Designing a nanobody against a thermostable hemolysin

Let's begin with a proline. It sits in an exposed strand of our target, a thermostable hemolysin from Alteromonadales, where its ring offers a small nonpolar surface for a binder to lean against.

Here is the target: MQLLTSSGTIYTVGKGSEEYKSLAKLVSESYLSIHKAHIEPTPDEFVAMQVSNFSKEDFAGAYGVTYPKFGSLFSEKYIDHSIEMIASEFAGTEIVRSQICEIGSFSSFGYKTAAYKLLETLPQILWSKGMKFTLVTLTPVVEKIINKLGYIYHPIGVADISKLPMEQRHKWGSYYDHRPTVFLVDILASAQSTLPLQFGRFNIDVIKINEPVSQKLLSAA

And here is the starting nanobody: QVQLVESGGGLVQAGGSLRLSCTASGRDFEILPTAWFRQAPGKEREFLATVFGSRDSKYYMDSVKGRFTISRDKGKNTVYLQMDSLKPEDTAVYYCTANLGNGRGNRYWGQGTQVTVSS

A model of the two together, with the target as the first chain:
Amino acid sequence: MQLLTSSGTIYTVGKGSEEYKSLAKLVSESYLSIHKAHIEPTPDEFVAMQVSNFSKEDFAGAYGVTYPKFGSLFSEKYIDHSIEMIASEFAGTEIVRSQICEIGSFSSFGYKTAAYKLLETLPQILWSKGMKFTLVTLTPVVEKIINKLGYIYHPIGVADISKLPMEQRHKWGSYYDHRPTVFLVDILASAQSTLPLQFGRFNIDVIKINEPVSQKLLSAA
Amino acid sequence: QVQLVESGGGLVQAGGSLRLSCTASGRDFEILPTAWFRQAPGKEREFLATVFGSRDSKYYMDSVKGRFTISRDKGKNTVYLQMDSLKPEDTAVYYCTANLGNGRGNRYWGQGTQVTVSS
């Protein structure tokens, strides 16, 4: 029995590359399609999954990573307390701001498998970047997925559209109708839960992959 | 095996009060519930309130701030939600949630308790 497989590599895409521009456009198109939202994502970098589908390389999904270098993270506008203090209370030790990133712009671009594979690898990838916690704002659908994957996460608030500047509220379409919840994710604890799921299944690659791999992937599966 | 049991729901008139309780039980460890969510008919489950940390820091959804109070009794593995000035819009199934162990394990959800606010 021959199985048609699509396999992929997950890697980081920085600002200034053509891939970043393509991913930002795909994310914008995804949010328009799903939520009727007109947003332009500006994360510091994307983590993207790329797959071969016959003779084409396609992005199958991505999420944006934002570091708190010079300002507030987007979801901090929903939270009345210091996210460092909240994270420190959950960790039982001091967590500094540079150890907390934000994940946003999560999209699977029509590939359901990509959503699971990106979320399975997310804690390990962020741990490798020196992160201890990540701030996320999740719809119930994505929250159910990370719960099933064994993420360690804590609800800390609600994404209230009234916290956005009034002129920006219409840009989000139906997104806030889903009552998104703001969570802090414990990255190391989540990586410990998700790492066994990854063993032998994916090649996690933090460098750009440029080659078509259809024949090689079939033999590696 | 972990169980979260909510209680204290029921039928109440608008302007009334209810106190919800959620008690965690399990064989070999202490579990402390930390948050309440609710699910109105035809809607997604949504965050209401959380209590966390050694100082019992508290967060509330804006629409319930001032009317609802979250608290907990660590000795009884119980989280409470005091709901005052109830409105028909508060009609929902109310769920508690907890992490296993010292707050680091998998997240568990209760079965829910119905709150119905009339007129």

We number each chain sequentially, without an antibody scheme. Our proline is target Pro155, and the binder surrounds it with framework Phe37 and Phe47 and with Arg107 of CDR3. Nearby, binder Phe52 in CDR2 meets target helix residues Ile86, Glu89 and Phe90. All structures and binding effects here are computed, and would need experiments to confirm them. Each design is compared with its parent, the best design so far.

1. We first change binder phenylalanine 52 to serine, tyrosine 59 to leucine and glycine 105 to alanine. Phe52 lies against that helix, Tyr59 against target His81 and Ile156, and Gly105 grazes target Ile152. The modelled interface deteriorates sharply. The binder cannot be reliably placed, plausibly because two aromatic contacts are removed at once.

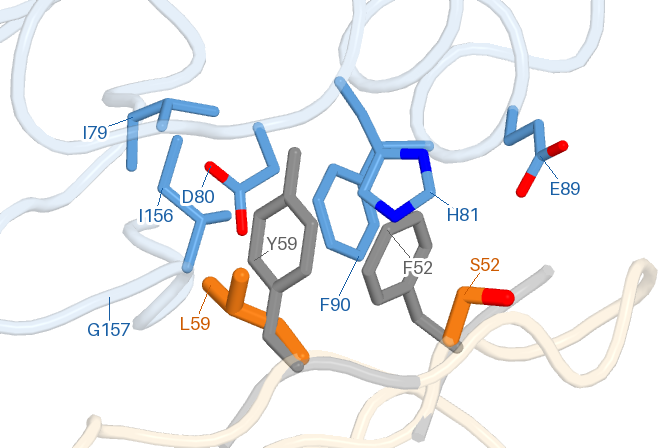
Tyrosine 59 to leucine and phenylalanine 52 to serine are laid onto the parent's pose, with old side chains gray, new ones orange, and target residues including His81, Phe90 and Ile156 blue. Throughout, dashed lines are the polar contacts of just the one model drawn; the text goes by what most predictions agree on, which may be fewer bonds.

2. Next come leucine 32 to isoleucine, glycine 53 to arginine and tyrosine 59 to asparagine. Leu32, in CDR1, has no steady partner, Gly53 brushes target Glu89, and Tyr59 meets target His81 and Ile156. The modelled interface improves, and this becomes the parent. Asn59 hydrogen-bonds to the Ile156 backbone, binder Thr50 and Phe52 gain contact with Ile156, and Phe52 also reaches His81, while binder Met61 leaves target Val158. A closer CDR2 fit may explain the gain, though no edit is isolated.

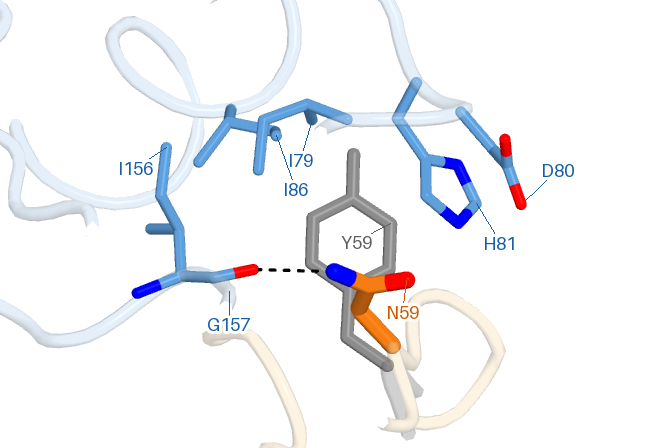
Tyrosine 59 to asparagine is shown near target His81 and Ile156.

3. Now take threonine 50 to tyrosine and arginine 104 to valine. Thr50 rests against target Ile156; Arg104 hydrogen-bonds to the backbone of target Ala91 and forms a salt bridge with target Asp186. The pair is predicted to be very harmful. No dependable pose emerges, so crowding at 50 and the lost charge at 104 remain suspicions.

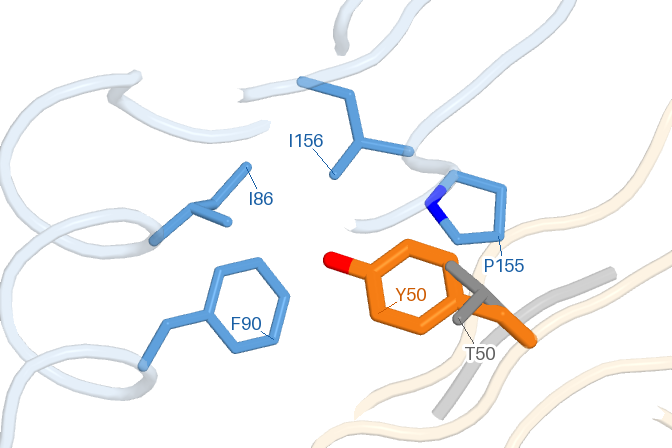
Threonine 50 to tyrosine appears beside target Pro155 and Ile156.

4. Within CDR2, we change phenylalanine 52 to lysine, serine 54 to glycine and serine 57 to glycine. Phe52 touches target His81, Ile86, Phe90 and Ile156, the Ser54 backbone hydrogen-bonds to target Glu89, and Ser57 skims target Met85. The modelled interface deteriorates severely, leaving the placement uncertain. Lysine probably suits this largely nonpolar patch poorly, and the glycines may loosen the loop.

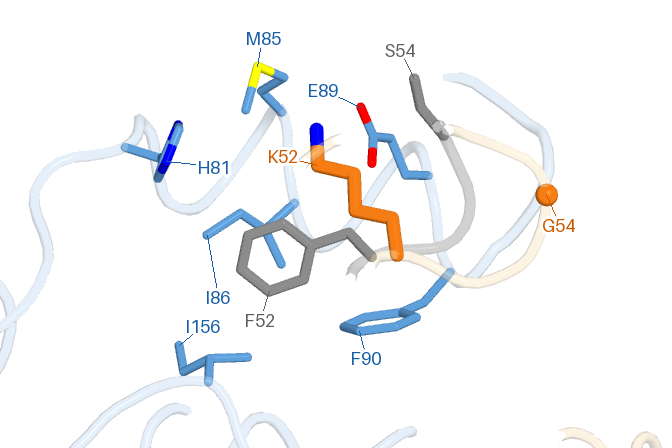
Phenylalanine 52 to lysine and serine 54 to glycine are overlaid on the parent's pose, near target Ile86, Glu89 and Phe90.

5. Consider threonine 50 to serine, arginine 53 to leucine and glycine 105 to arginine. Thr50 contacts target Ile156, while Arg53 and Gly105 only brush target Glu89 and Ile152, respectively. These edits are predicted to be strongly harmful. Without a trustworthy pose, we cannot tell whether the missing methyl group at 50 or either peripheral edit is responsible.

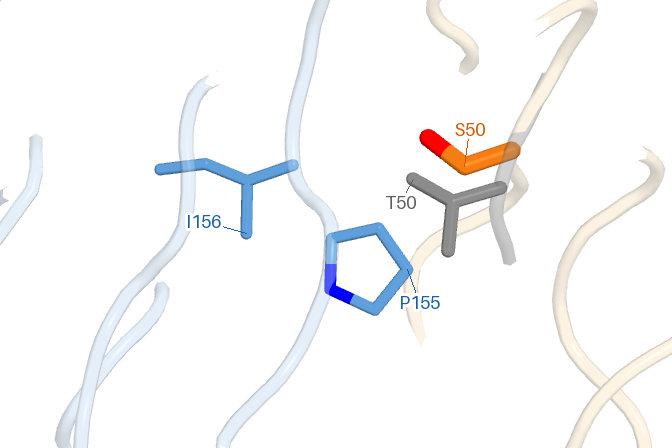
Threonine 50 to serine is drawn with target Pro155 and Ile156.

6. This design combines arginine 53 to tryptophan, asparagine 59 to tyrosine and arginine 107 to leucine. Arg53 grazes target Glu89, and Asn59 bonds to the backbone of target Ile156. Arg107 lies across target Tyr153 and Pro155, hydrogen-bonding to the Tyr153 backbone. The modelled interface deteriorates greatly, with no clear docking position. Giving up both bonds to the strand may be costly in this parent.

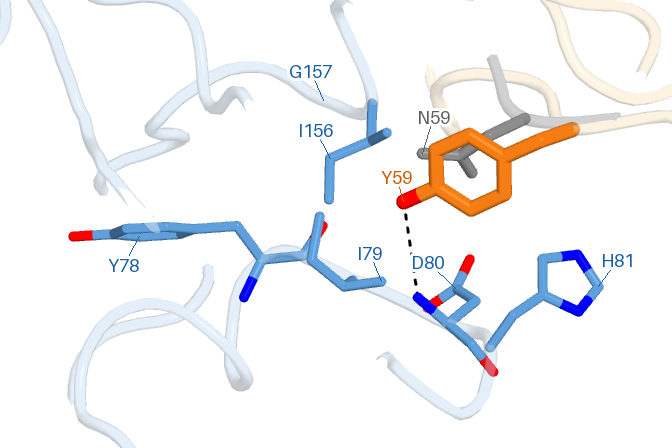
Asparagine 59 to tyrosine is shown near target Asp80, His81 and Ile156.

7. What about serine 54 to arginine with arginine 107 to tyrosine? Ser54 bonds through its backbone to target Glu89, and Arg107 holds target Tyr153 and Pro155. The combination is predicted to be very harmful. Arg54 keeps its backbone bond and adds contact with Glu89, while Tyr107 covers the same residues but loses the hydrogen bond. That loss may contribute, though the contacts hardly explain so large a drop.

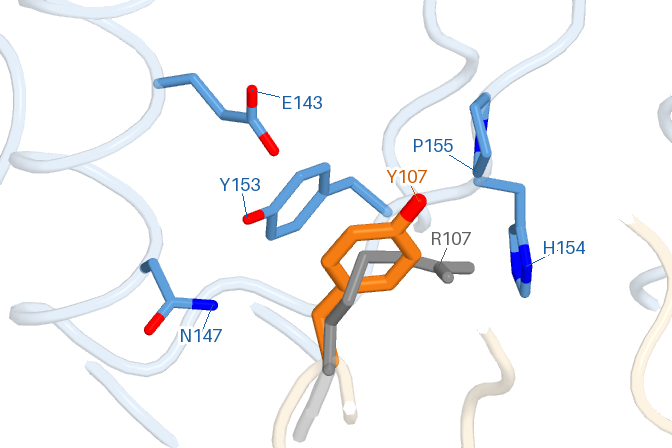
Arginine 107 to tyrosine appears with target Tyr153 and Pro155.

8. Here we make just asparagine 59 to tyrosine and arginine 107 to leucine, replacing the side chains that bond to the target backbone at Ile156 and Tyr153. The modelled interface deteriorates steeply, and no reliable pose forms. So the tryptophan of design 6 is not needed for such a loss; this pair is enough in the present parent.

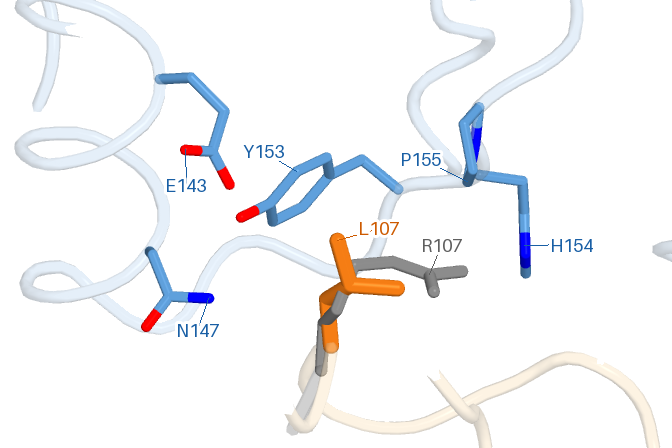
Arginine 107 to leucine is drawn beside target Asn147, Tyr153 and Pro155.

9. We turn to alanine 35 to asparagine, arginine 53 to proline and arginine 107 to asparagine. Ala35, in CDR1, lightly touches target Pro155, Arg53 skims target Glu89, and Arg107 spans target Tyr153 and Pro155. Together they are predicted to be highly harmful. The pose is unresolved, but polar amides may be poor neighbours for Pro155, and a proline could distort CDR2.

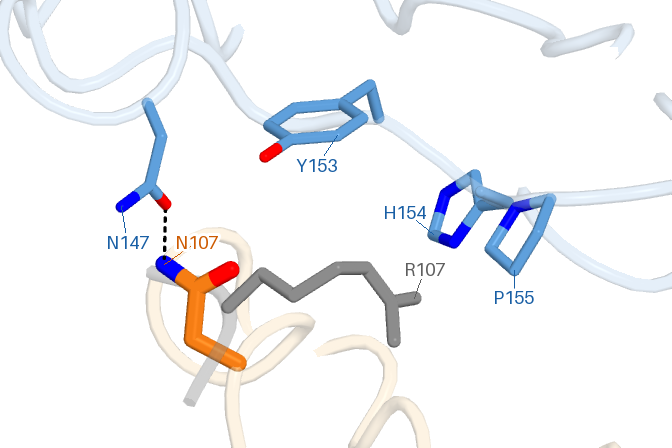
Arginine 107 to asparagine is shown with target Tyr153, His154 and Pro155.

10. Now we try phenylalanine 52 to tyrosine, glycine 105 to tyrosine and arginine 107 to isoleucine. On the target, Phe52 meets His81, Ile86, Phe90 and Ile156, Gly105 grazes Ile152, and Arg107 engages Tyr153 and Pro155. The modelled interface deteriorates markedly. Tyr52 retains only Ile86 and Phe90, Tyr105 adds little, and Ile107 keeps its neighbours without the hydrogen bond. The extra hydroxyl at 52 may fit poorly, although we cannot separate the effects.

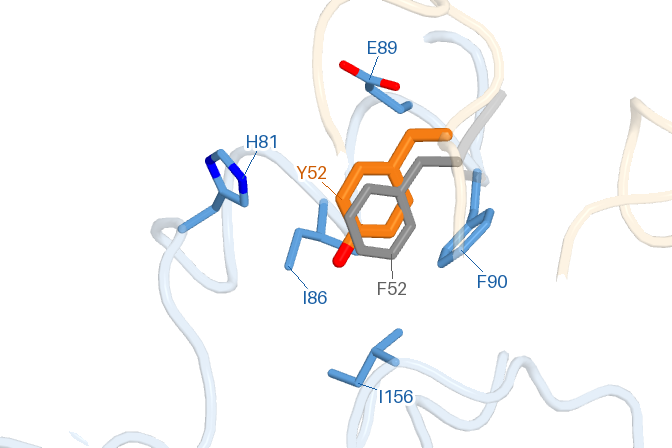
Phenylalanine 52 to tyrosine appears among target His81, Ile86, Phe90 and Ile156.

11. Take proline 33 to alanine, asparagine 59 to tyrosine and arginine 107 to leucine. Pro33, in CDR1, has no lasting target contact; the other two bond to the target backbone at Ile156 and Tyr153. The set is predicted to be helpful, and we carry it forward. The pose shifts: binder Ala33 meets target His154, and binder Thr50 trades its Ile156 contact for a hydrogen bond to that histidine. Tyr59 rests against target His81 and Ile86, while Leu107 covers target Tyr153 and Pro155 and bonds through its backbone to target Asn147. Some framework packing is lost. Only the edit at 33 distinguishes this from design 8, so it earns credit for that difference, perhaps because removing the rigid proline lets the binder reseat.

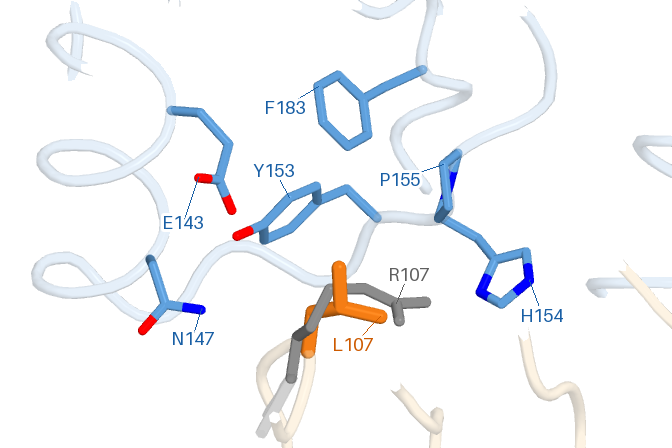
Arginine 107 to leucine is shown near target Asn147, Tyr153 and Pro155.

12. Next are threonine 34 to alanine and asparagine 106 to arginine. Thr34 just reaches target His154, while Asn106 hydrogen-bonds to both the side chain and backbone of target Asn147. The modelled interface improves, giving us a new parent. Arg106 now lies along target Gly150 and Ile152, binder Trp109 bonds to target Glu143, and binder Ala33 reaches target Phe90. These broader contacts may outweigh the lost bonds, but neither edit is tested alone.

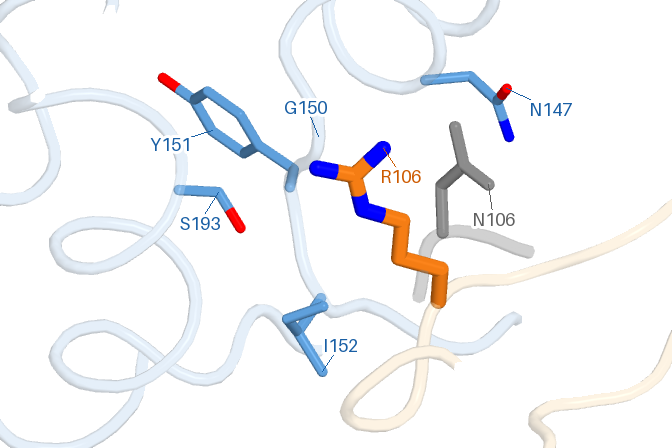
Asparagine 106 to arginine is drawn with target Asn147, Gly150 and Ile152.

13. We change isoleucine 32 to threonine, alanine 33 to isoleucine and tyrosine 59 to phenylalanine. Ile32 and Ala33 touch target Phe90, Ala33 also meets target His154, and Tyr59 contacts target His81 and Ile86 while hydrogen-bonding to Glu89. This is predicted to be very harmful. Thr32 loses Phe90, Ile33 keeps its partners, and Phe59 lacks the hydroxyl for Glu89. Binder Ser57 also loses its Glu89 bond. Those losses seem to outweigh new backbone bonds involving binder Arg53 and Ser54.

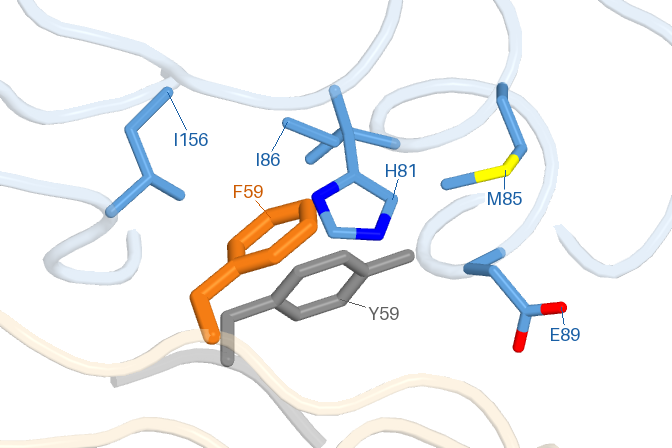
Tyrosine 59 to phenylalanine appears beside target His81, Ile86 and Glu89.

14. In CDR2 again, we make threonine 50 to valine, phenylalanine 52 to leucine and arginine 55 to leucine. Thr50 bonds to target His154, Phe52 contacts target Ile86, Glu89, Phe90 and His154, and Arg55 brushes Glu89. The modelled interface deteriorates sharply. Val50 cannot make the hydrogen bond, Leu52 scarcely reaches the helix, and Leu55 finds no steady partner. Hydrophobicity alone apparently cannot replace the hydroxyl and the ring together.

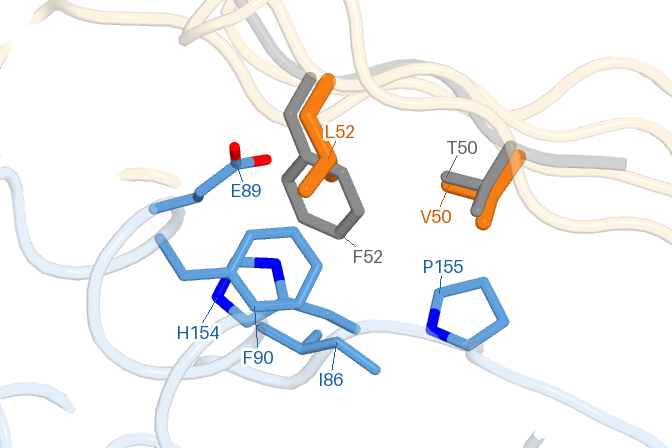
Phenylalanine 52 to leucine and threonine 50 to valine are shown with target Ile86, Phe90 and His154.

15. Consider serine 54 to arginine and arginine 104 to glycine. Ser54 sits against target Glu89, and Arg104 hydrogen-bonds to target Gln192. The pair is predicted to be harmless, with about the same result, so we keep the parent. Arg54 touches target Glu89 and Gly92, while Gly104 loses the bond and only grazes target Ile152. Either both positions are tolerant here, or a gain offsets a loss.

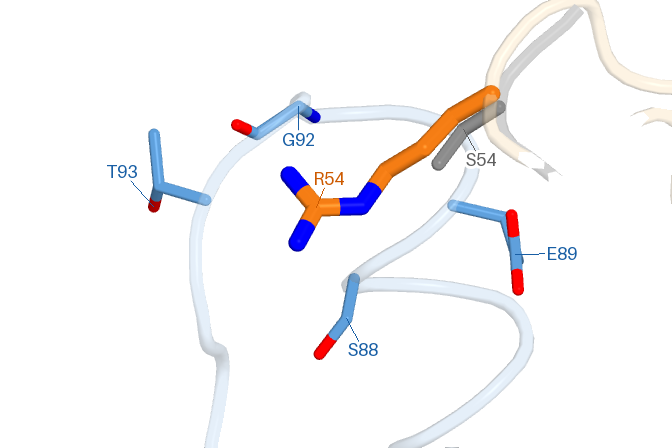
Serine 54 to arginine is drawn near target Glu89 and Gly92.

The best overall is design 12: QVQLVESGGGLVQAGGSLRLSCTASGRDFEIIAAAWFRQAPGKEREFLATVFRSRDSKYYMDSVKGRFTISRDKGKNTVYLQMDSLKPEDTAVYYCTANLGNGRGRLYWGQGTQVTVSS

It carries leucine 32 to isoleucine, proline 33 to alanine, threonine 34 to alanine, glycine 53 to arginine, asparagine 106 to arginine and arginine 107 to leucine, with position 59 back to tyrosine. Its modelled interface improves greatly over the start and is confidently predicted.

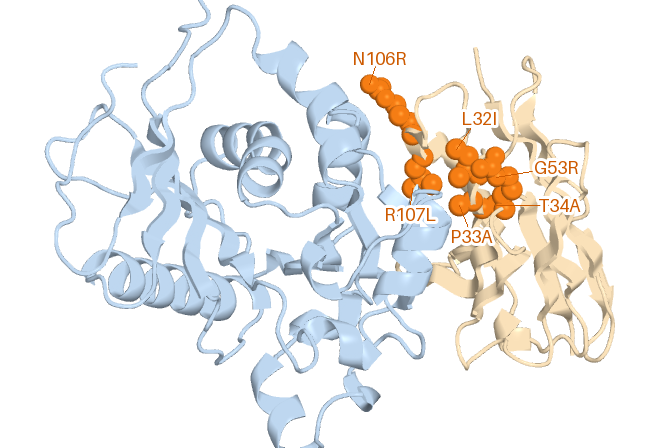
The whole final complex shows the target in pale blue and the binder in pale orange, with side chains that differ from the start as orange spheres.

So what does this target want? The predictions favor nonpolar cover for target Pro155, supplied by binder Phe37, Phe47 and Leu107, with that leucine succeeding only alongside alanine in place of Pro33. Around target Phe90 and His154, they favor phenylalanine at binder position 52, a nonpolar residue at 32, a small one at 33 and threonine's hydroxyl at 50. Binder Tyr59 offers both a ring and a hydrogen bond to target Glu89, and binder Arg106 lends a long side chain to target Ile152. They disfavor designs that replace Phe52 or Thr50, or that change Arg107 while Pro33 remains. Since these edits come in groups, treat most of these preferences as belonging to combinations of residues.